# Side-chain replacements in a nanobody against a TetR-type protein

A binder at this site had to cover nonpolar side chains that lay among charged and polar ones, on a surface made of helices and adjoining loops. Covering such a surface displaces water from both kinds of group, which is favourable for hydrocarbon but costly for any charge left without a partner. The target was an HTH tetR-type domain-containing protein, and the binder was a 126-residue nanobody.

Target sequence: MKMTANRIKAVALSHFARYGYEGTSLANIAQEVGIKKPSIYAHFKGKEELYFTCLESALQKDLQSFTDDIENFSKSSTEELLVNLLKGYAKRFGESEESMFWLRTSYFPPDAFREQIIDKANVHIENVGKLLFPVFKRASEQDELHNIEVKNALEAFLCLLDGLMVELLYAGLNRFETRLEASWKVFWRGLSN

Starting nanobody sequence: EVQLVESGGGLVQPGGSLRLSCAASGFSFDEDDIIHWVRRAPGKGEELVARLVIVVGLTYYADSVKGRFTISADISKNTAYLQMNSLRVEDTAVYYCARRTLFPPRDGEGKHLYHWGQGTLVTVSS

Predicted structure:
């Protein structure tokens, strides 16, 4: 029962990522899992509950990935850490259905859930900001930021992150890398002198 | 003096509940701290039971306790908690609280601060 629910979620997430909410069928999910459709209802009330269960899992995984990157690059320079956060996100988008699902959903929410997903996206970016605040605080304390408040440096970084994710989603990895290289030079010069 | 002090352990029957507390003294919990609860059962190694990244509320639970245990923290009281429900005999262990900074503070010379408590015994027995 518990292992079946996890298999249903994994298959459902893949289908939501590939086909969107409207294009996903509980019957097709059940078939791929190897169960009868009514067995899905033993675990989930319906497609909407399954969808938001998958979305919450993807959001939690995204927060964990930022946490892991901050820890993994904590001994690196501030510049290296921040650049690797941006590159890591692009890598996960290409390799992880959870990351692809979340990114696509945040920019192209189903009409029925638009406002709810926008609210979740706003909370999520605020949480990413909370994870990053000590990075910018330490940079400021080490005189890496020049005449700029920590809050504003963080807000500018979050804005850059958002713009780069749009490039990744619309134009792919090559455009993302080109825009990252160019924009980072201006951004870091603006923070650090 | 810098320390973590666990409390709330004791003897409880199967199916019972306990709430462990972990109070910081000599320092304050910060939003960018990561709290761990680790247990060591007789004859077994250490098991990470639960972890909390305070600032975003991100949690991890071992499969053996998922759905029964809840980790939390109250920065204003400088205390972290482990609520343990539906206890089983196999939950018998010494439970340790540990604190680690998510990101090294300036004064740590680029190193994470890391603290452990002395542990509190939980015995689940009929």
């Amino acid at each position: 029962m518990k292992m079946t629910a996890n298999r249903i979620k994994a298959v459902a997430l893949s289908h939501f990522a590939r086909y969107g909410y409207e294009g996903t069928s509980l019957a097709n999910i059940a078939q791929e899992v190897g169960i009868k459709k009514p067995s899905i209802y033993a675990h989930f009330k319906g497609k909407e509950e399954l969808y938001f269960t998958c979305l919450e899992s993807a959001l939690q995984k995204d927060l964990q990935s930022f946490t892991d990157d901050i820890e993994n690059f904590s001994k690196s320079s501030t510049e290296e850490l921040l650049v690797n956060l941006l590159k890591g996100y692009a890598k996960r988008f290409g390799e992880s259905e959870e990351s692809m699902f979340w990114l696509r959903t945040s920019y192209f929410p189903p009409d029925a859930f638009r406002e709810q997903i926008i609210d979740k996206a706003n909370v999520h970016i605020e949480n990413v900001g909370k994870l990053l605040f000590p990075v910018f605080k330490r940079a400021s304390e080490q005189d890496e930021l020049h005449n700029i408040e920590v809050k504003n440096a963080l807000e500018a970084f979050l804005c850059l992150l958002d713009g780069l994710m749009v490039e990744l989603l619309y134009a792919g990895l090559n455009r993302f890398e080109t825009r990252l290289e160019a924009s980072w030079k201006v951004f870091w010069r603006g923070l650090s002198n | 003096e810098v320390q973590l002090v666990e409390s709330g352990g004791g003897l409880v029957q199967p199916g019972g509940s306990l709430r462990l507390s972990c109070a910081a003294s000599g320092f304050s919990f910060d939003e960018d701290d990561i709290i761990h609860w680790v247990r060591r059962a007789p004859g077994k190694g250490e098991e990470l039971v639960a972890r909390l990244v305070i600032v975003v509320g991100l949690t991890y639970y071992a499969d053996s306790v998922k759905g029964r245990f809840t980790i939390s923290a109250d920065i204003s009281k400088n205390t972290a908690y482990l609520q343990m429900n539906s206890l089983r005999v196999e939950d018998t262990a010494v439970y340790y609280c540990a604190r680690r900074t998510l990101f090294p503070p300036r004064d740590g010379e680029g190193k994470h601060l890391y603290h452990w408590g002395q542990g509190t015994l939980v015995t689940v027995s009929s």

Residues are numbered sequentially along each chain, not by an antibody convention. All structures and changes in binding described here were computed, and none was observed experimentally.

At the start, the nanobody's CDR2 loop placed Val55 against target Lys130, Val56 against Asn127 and Leu131, and Leu58 against Gln60, Leu63 and Gln64. In CDR3, Arg100 formed a salt bridge with target Glu71, while Leu102, Phe103 and Pro104 covered a patch that included target Ile70, Ser74 and Pro134. Each design was made from the best one so far, the current lead.

## Asp32Ser

Here Asp32Ser, in CDR1, was examined, and predicted binding was essentially unaffected. Aspartate only grazed target Pro134, and serine did the same, so the negative charge appeared to contribute little. The starting design remained the current lead.

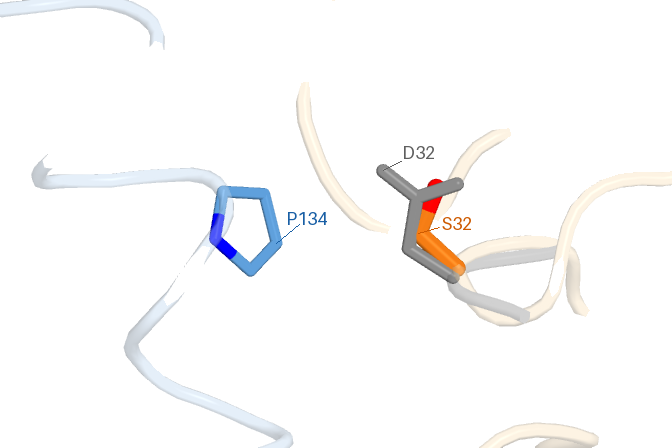
Asp32Ser beside target Pro134, with the old side chain in gray, the new one in orange and the target in blue. These views use one predicted model apiece and draw its polar contacts as dashes; the discussion ignores those that don't recur across predictions.

## Gly108Leu

Set against the current lead, the Gly108Leu design was superior in predicted binding. Glycine at this CDR3 position had no persistent contact, and leucine only brushed target Lys75. More changed elsewhere: binder Arg51 gained a salt bridge to target Glu71, binder Arg106 came against Lys75, and binder Glu109 formed a salt bridge with that lysine. Leucine allows fewer backbone conformations than glycine, so it may have helped by settling the loop. It was carried forward.

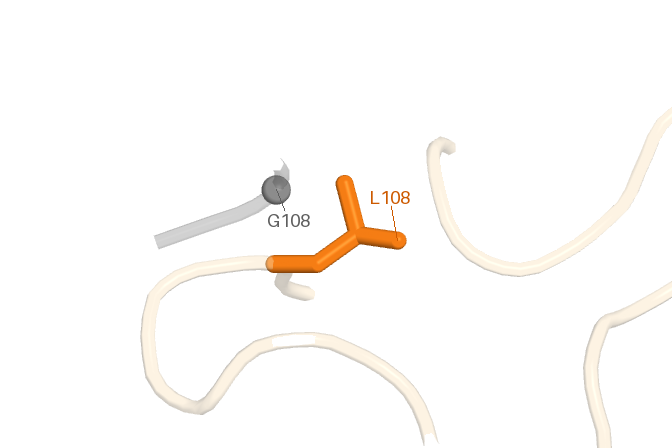
Gly108Leu, with the old binder laid onto the new pose and no target residue near enough to draw.

## Val55Tyr, Leu102Asn and Arg106Asp

The design combining Val55Tyr, Leu102Asn and Arg106Asp was predicted to be a far weaker binder than the current lead. It could not be placed reliably on the target, so only the old contacts could be interpreted.

Binder Val55 had rested on target Lys130, and Leu102 on Ile70 and Leu131. Binder Arg106 had hydrogen-bonded to target Thr78, Gln142 and the Ser76 backbone, and formed a salt bridge with Glu144. Aspartate is probably too short for that network and carries the same charge as Glu144, but any of the replacements could have contributed. None was kept.

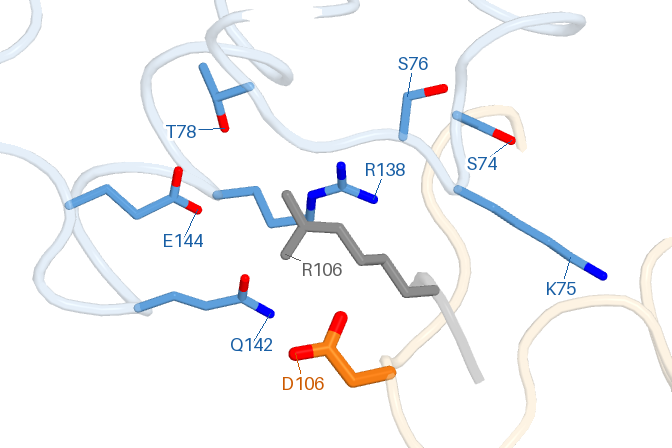
Arg106Asp, with the variant laid onto the earlier design's pose, among target Ser74, Lys75, Ser76, Thr78, Arg138, Gln142 and Glu144.

## Phe103Val

The next design carried Phe103Val, in CDR3, which enhanced modelled binding. The phenyl ring had reached target Ile70, Ser74 and Leu81 as well as Pro134, Val135 and Arg138. Valine kept only the latter group, while binder Arg106 gained close contact with target Ser76.

Touching more of the target was therefore no guarantee of a better prediction. The ring may have been slightly too bulky, with valine letting the neighbouring loop sit more comfortably. This design became the current lead.

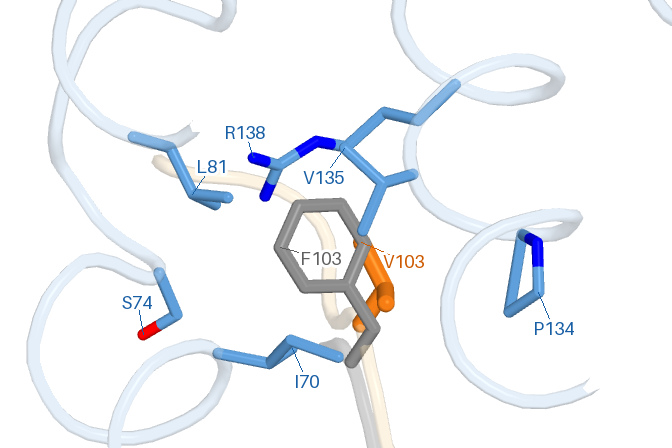
Phe103Val with target Ile70, Ser74, Leu81, Pro134, Val135 and Arg138.

## Glu109Pro

Compared with the current lead, Glu109Pro was indistinguishable in computed binding. By this stage the CDR3 glutamate made only glancing contact with target Lys75, as did the proline, so there was apparently little to lose. The replacement was not adopted here.

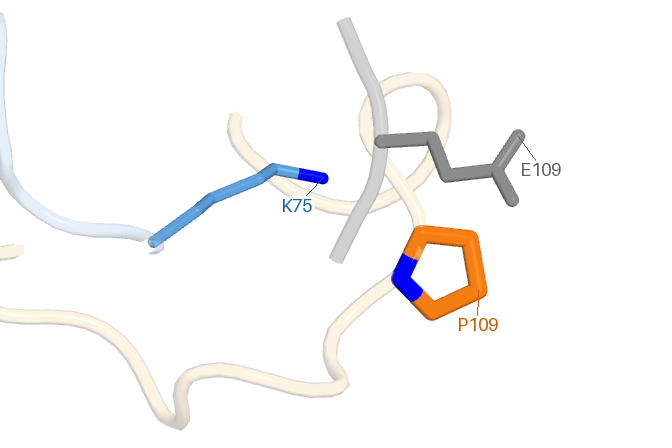
Glu109Pro beside target Lys75.

## Ile34Thr

The Ile34Thr design was predicted to bind more weakly than the current lead. This CDR1 isoleucine lightly touched target Thr67 and Glu71, whereas the smaller, more polar threonine made no lasting contact. A new salt bridge between binder Arg51 and target Asp68 did not make up the difference. Isoleucine may have supported the surrounding loops, since its slight contacts hardly explained the loss, and it was retained.

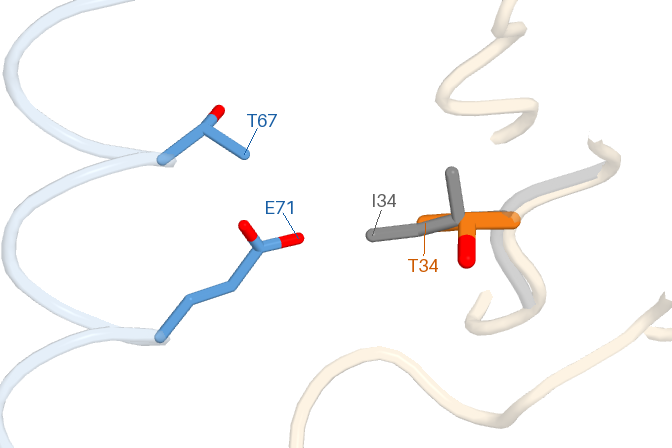
Ile34Thr with target Thr67 and Glu71.

## Asp32Tyr, Arg106Pro and Glu109Pro

Here Asp32Tyr, Arg106Pro and Glu109Pro were examined together, and predicted binding was diminished. Binder Tyr32 lay against target Pro134, as aspartate now did in the current lead, and Pro109 gave up a marginal contact with Lys75.

Binder Pro106 lost the arginine's whole network, including the hydrogen bonds and the salt bridge to target Glu144. The backbone hydrogen bond from binder Pro104 to target Arg138 also disappeared. Removing the arginine was the likeliest cause, although it was not tested alone. The current lead stood.

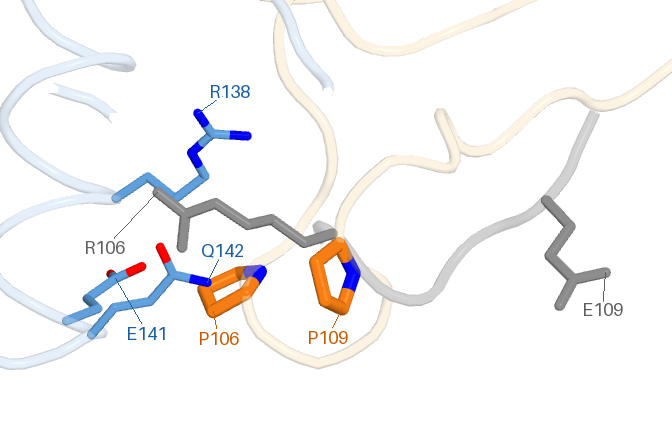
Arg106Pro and Glu109Pro, with the old binder laid onto the new pose, near target Arg138, Glu141 and Gln142.

## Lys111Glu

When Lys111Glu was set against the current lead, their predicted binding was about the same. Neither side chain at this CDR3 position engaged the target consistently, which probably explained why even a charge reversal was tolerated. Lysine stayed.

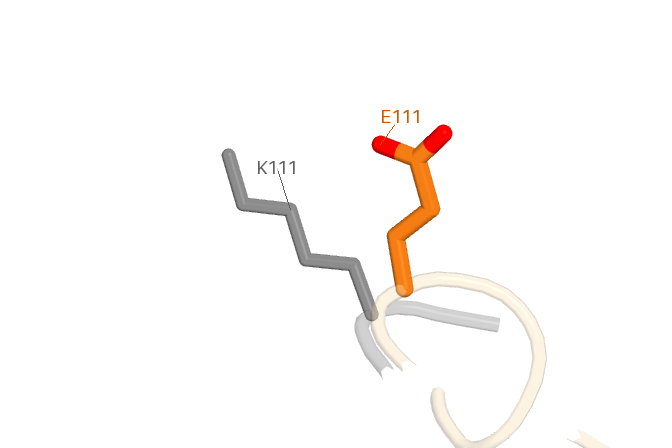
Lys111Glu, with no target residue close enough to be shown.

## Ile34Val, Leu102Gln and Leu108Glu

With Ile34Val, Leu102Gln and Leu108Glu, the nanobody was expected to be a much weaker binder. Val34 lost the light contacts with target Thr67 and Glu71. Gln102 still met target Ile70 but no longer Leu131, and Glu108 lacked the backbone hydrogen bond that Leu108 made to target Lys75 in the current lead.

Binder Arg51 also lost its salt bridge to Glu71, and Arg106 its close fit against Ser76. A polar amide between nonpolar target residues was a plausible liability, but the losses were too widespread to assign to one replacement. All were discarded.

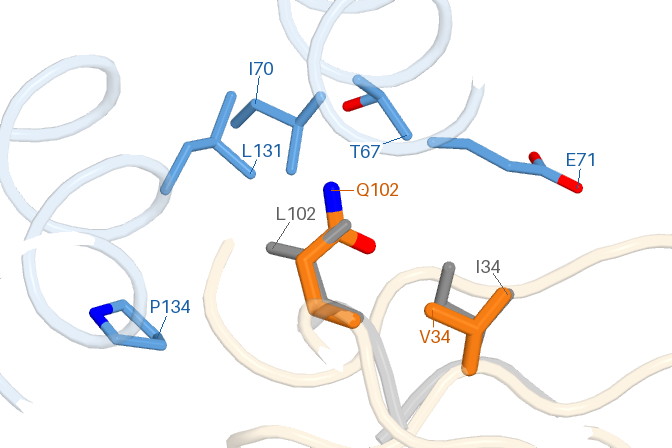
Leu102Gln and Ile34Val with target Thr67, Ile70, Glu71, Leu131 and Pro134.

## Arg100Tyr

The Arg100Tyr replacement, in CDR3, reduced computed binding. Arginine had lain against target Glu71, and tyrosine kept that contact and added a hydrogen bond. Around it, however, binder Leu102 traded target Leu131 for Glu71, binder Arg106 shifted its packing from Lys75 to Gln142, and binder Leu58 lost Gln60.

The new hydrogen bond seemed insufficient to pay for disturbed packing and the removal of a positive charge beside a glutamate. Arginine was retained.

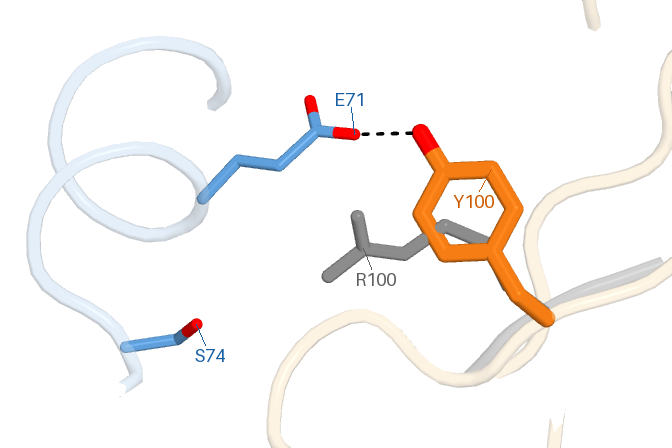
Arg100Tyr with target Glu71 and Ser74.

## Leu102Asn

Against the current lead, the Leu102Asn design was far inferior in predicted binding. Leucine had fitted against target Ile70 and Leu131, whereas asparagine only skimmed these and Thr67. Binder Arg51 gained a salt bridge to target Asp68, and Arg106 lost its packing against Ser76.

This design isolated position 102. Asparagine is branched much like leucine, but its amide needs hydrogen-bond partners that hydrocarbon side chains cannot supply, so the result suggested a strong need for nonpolar contact. Leucine stayed.

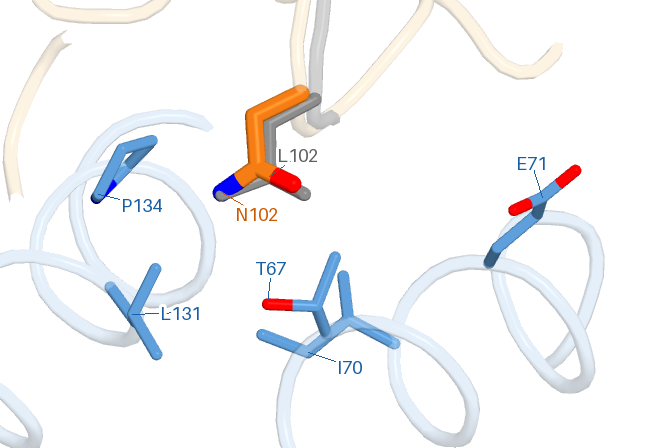
Leu102Asn with target Thr67, Ile70, Glu71, Leu131 and Pro134.

## Asp32Tyr, Thr101Pro and Glu109Pro

The design with Asp32Tyr, Thr101Pro and Glu109Pro was predicted to be a stronger binder than the current lead. The contacts did not explain why. Tyr32 met target Pro134 as aspartate had, neither proline held a contact with the target, and binder Arg106 lost packing against Ser76 and Arg138.

The prolines may have stiffened CDR3 in a useful shape, or the aromatic ring may have suited Pro134 better. Glu109Pro alone had been neutral, but no single replacement could be credited. All three were carried forward.

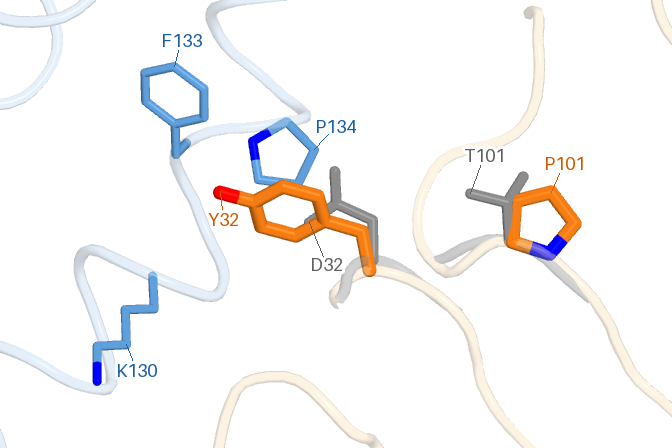
Asp32Tyr and Thr101Pro with target Lys130, Phe133 and Pro134.

## Tyr32His, Leu58Lys and Leu102Ser

Here Tyr32His, Leu58Lys and Leu102Ser were combined, and modelled binding fell sharply. His32 preserved the contact with target Pro134. Lys58 kept target Gln64 but lost Gln60 and Leu63, and Ser102 replaced leucine's fit against Ile70 and Leu131 with faint contacts to Ile70, Ser74 and Pro134. Binder Arg100 lost its packing against Glu71, while Arg106 picked up Ser77.

The serine fitted the pattern of polar residues faring poorly at position 102, though a charge at position 58 may have added to the cost. The current lead was unchanged.

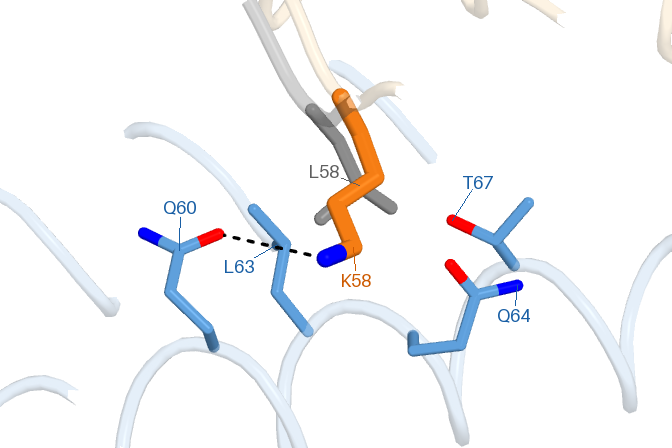
Leu58Lys with target Gln60, Leu63, Gln64 and Thr67.

## Arg51Ser, Arg100Leu and Pro105Thr

Set beside the current lead, the design bearing Arg51Ser, Arg100Leu and Pro105Thr had far poorer predicted binding. Arg51 in CDR2 and Arg100 in CDR3 had both formed salt bridges with target Glu71, and neither new residue maintained any target contact. Thr105 brushed target Arg138, as proline had, and also Gln142.

Binder Leu102 lost contact with target Ile70, and Arg106 lost its hydrogen bond to Thr78. Depriving Glu71 of its positive partners was the most plausible explanation, although the effects were not separated. Nothing was carried forward.

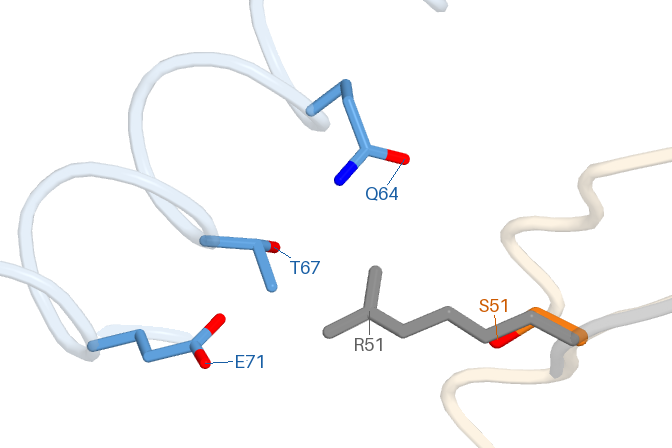
Arg51Ser with target Gln64, Thr67 and Glu71.

## His112Asn

The His112Asn design was about equal to the current lead in predicted binding. Neither residue at this CDR3 position made sustained contact with the target. Binder Arg106 gained a backbone hydrogen bond to target Lys75 without evident benefit, and histidine was kept.

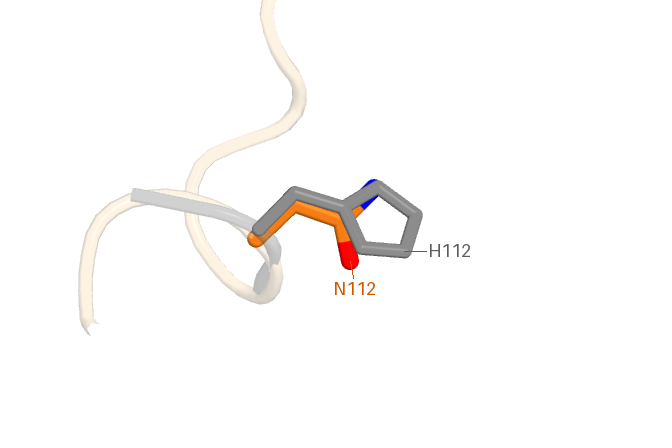
His112Asn, with no target residue near enough to appear.

## The final design

The highest-ranked design carried Asp32Tyr, Thr101Pro, Phe103Val, Gly108Leu and Glu109Pro. Its predicted binding was far better than that of the start, and its interface was modelled with confidence.

Final nanobody sequence: EVQLVESGGGLVQPGGSLRLSCAASGFSFDEYDIIHWVRRAPGKGEELVARLVIVVGLTYYADSVKGRFTISADISKNTAYLQMNSLRVEDTAVYYCARRPLVPPRDLPGKHLYHWGQGTLVTVSS

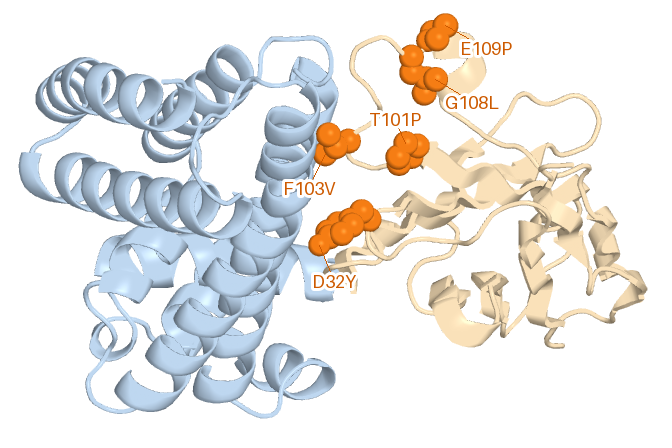
The whole final complex, with the target in pale blue, the binder in pale orange and the side chains that differ from the start as orange spheres.

## What this target wants from a binder

The predictions most clearly favoured a nonpolar side chain at binder position 102, where leucine met target Ile70 and Leu131. Next to it, compact valine at 103 was preferred to phenylalanine against Pro134, Val135 and Arg138. Binder Val55, Val56 and Leu58 extended the packing, although their individual contributions were not tested.

Around this patch, the favoured designs paired the target's acids with arginines. Binder Arg51 and Arg100 met Glu71, and Arg106 reached Glu144 while hydrogen-bonding to Ser76, Thr78 and Gln142. Residues with little direct contact also mattered: the predictions preferred isoleucine to threonine at 34 and leucine to glycine at 108, and they favoured prolines at 101 and 109 in combination with Tyr32. Positions 111 and 112 tolerated the replacements tried.

The predictions argued against a polar residue at position 102 and against giving up the interface arginines. Every design that did either ranked lower, even when it gained a hydrogen bond or salt bridge in return.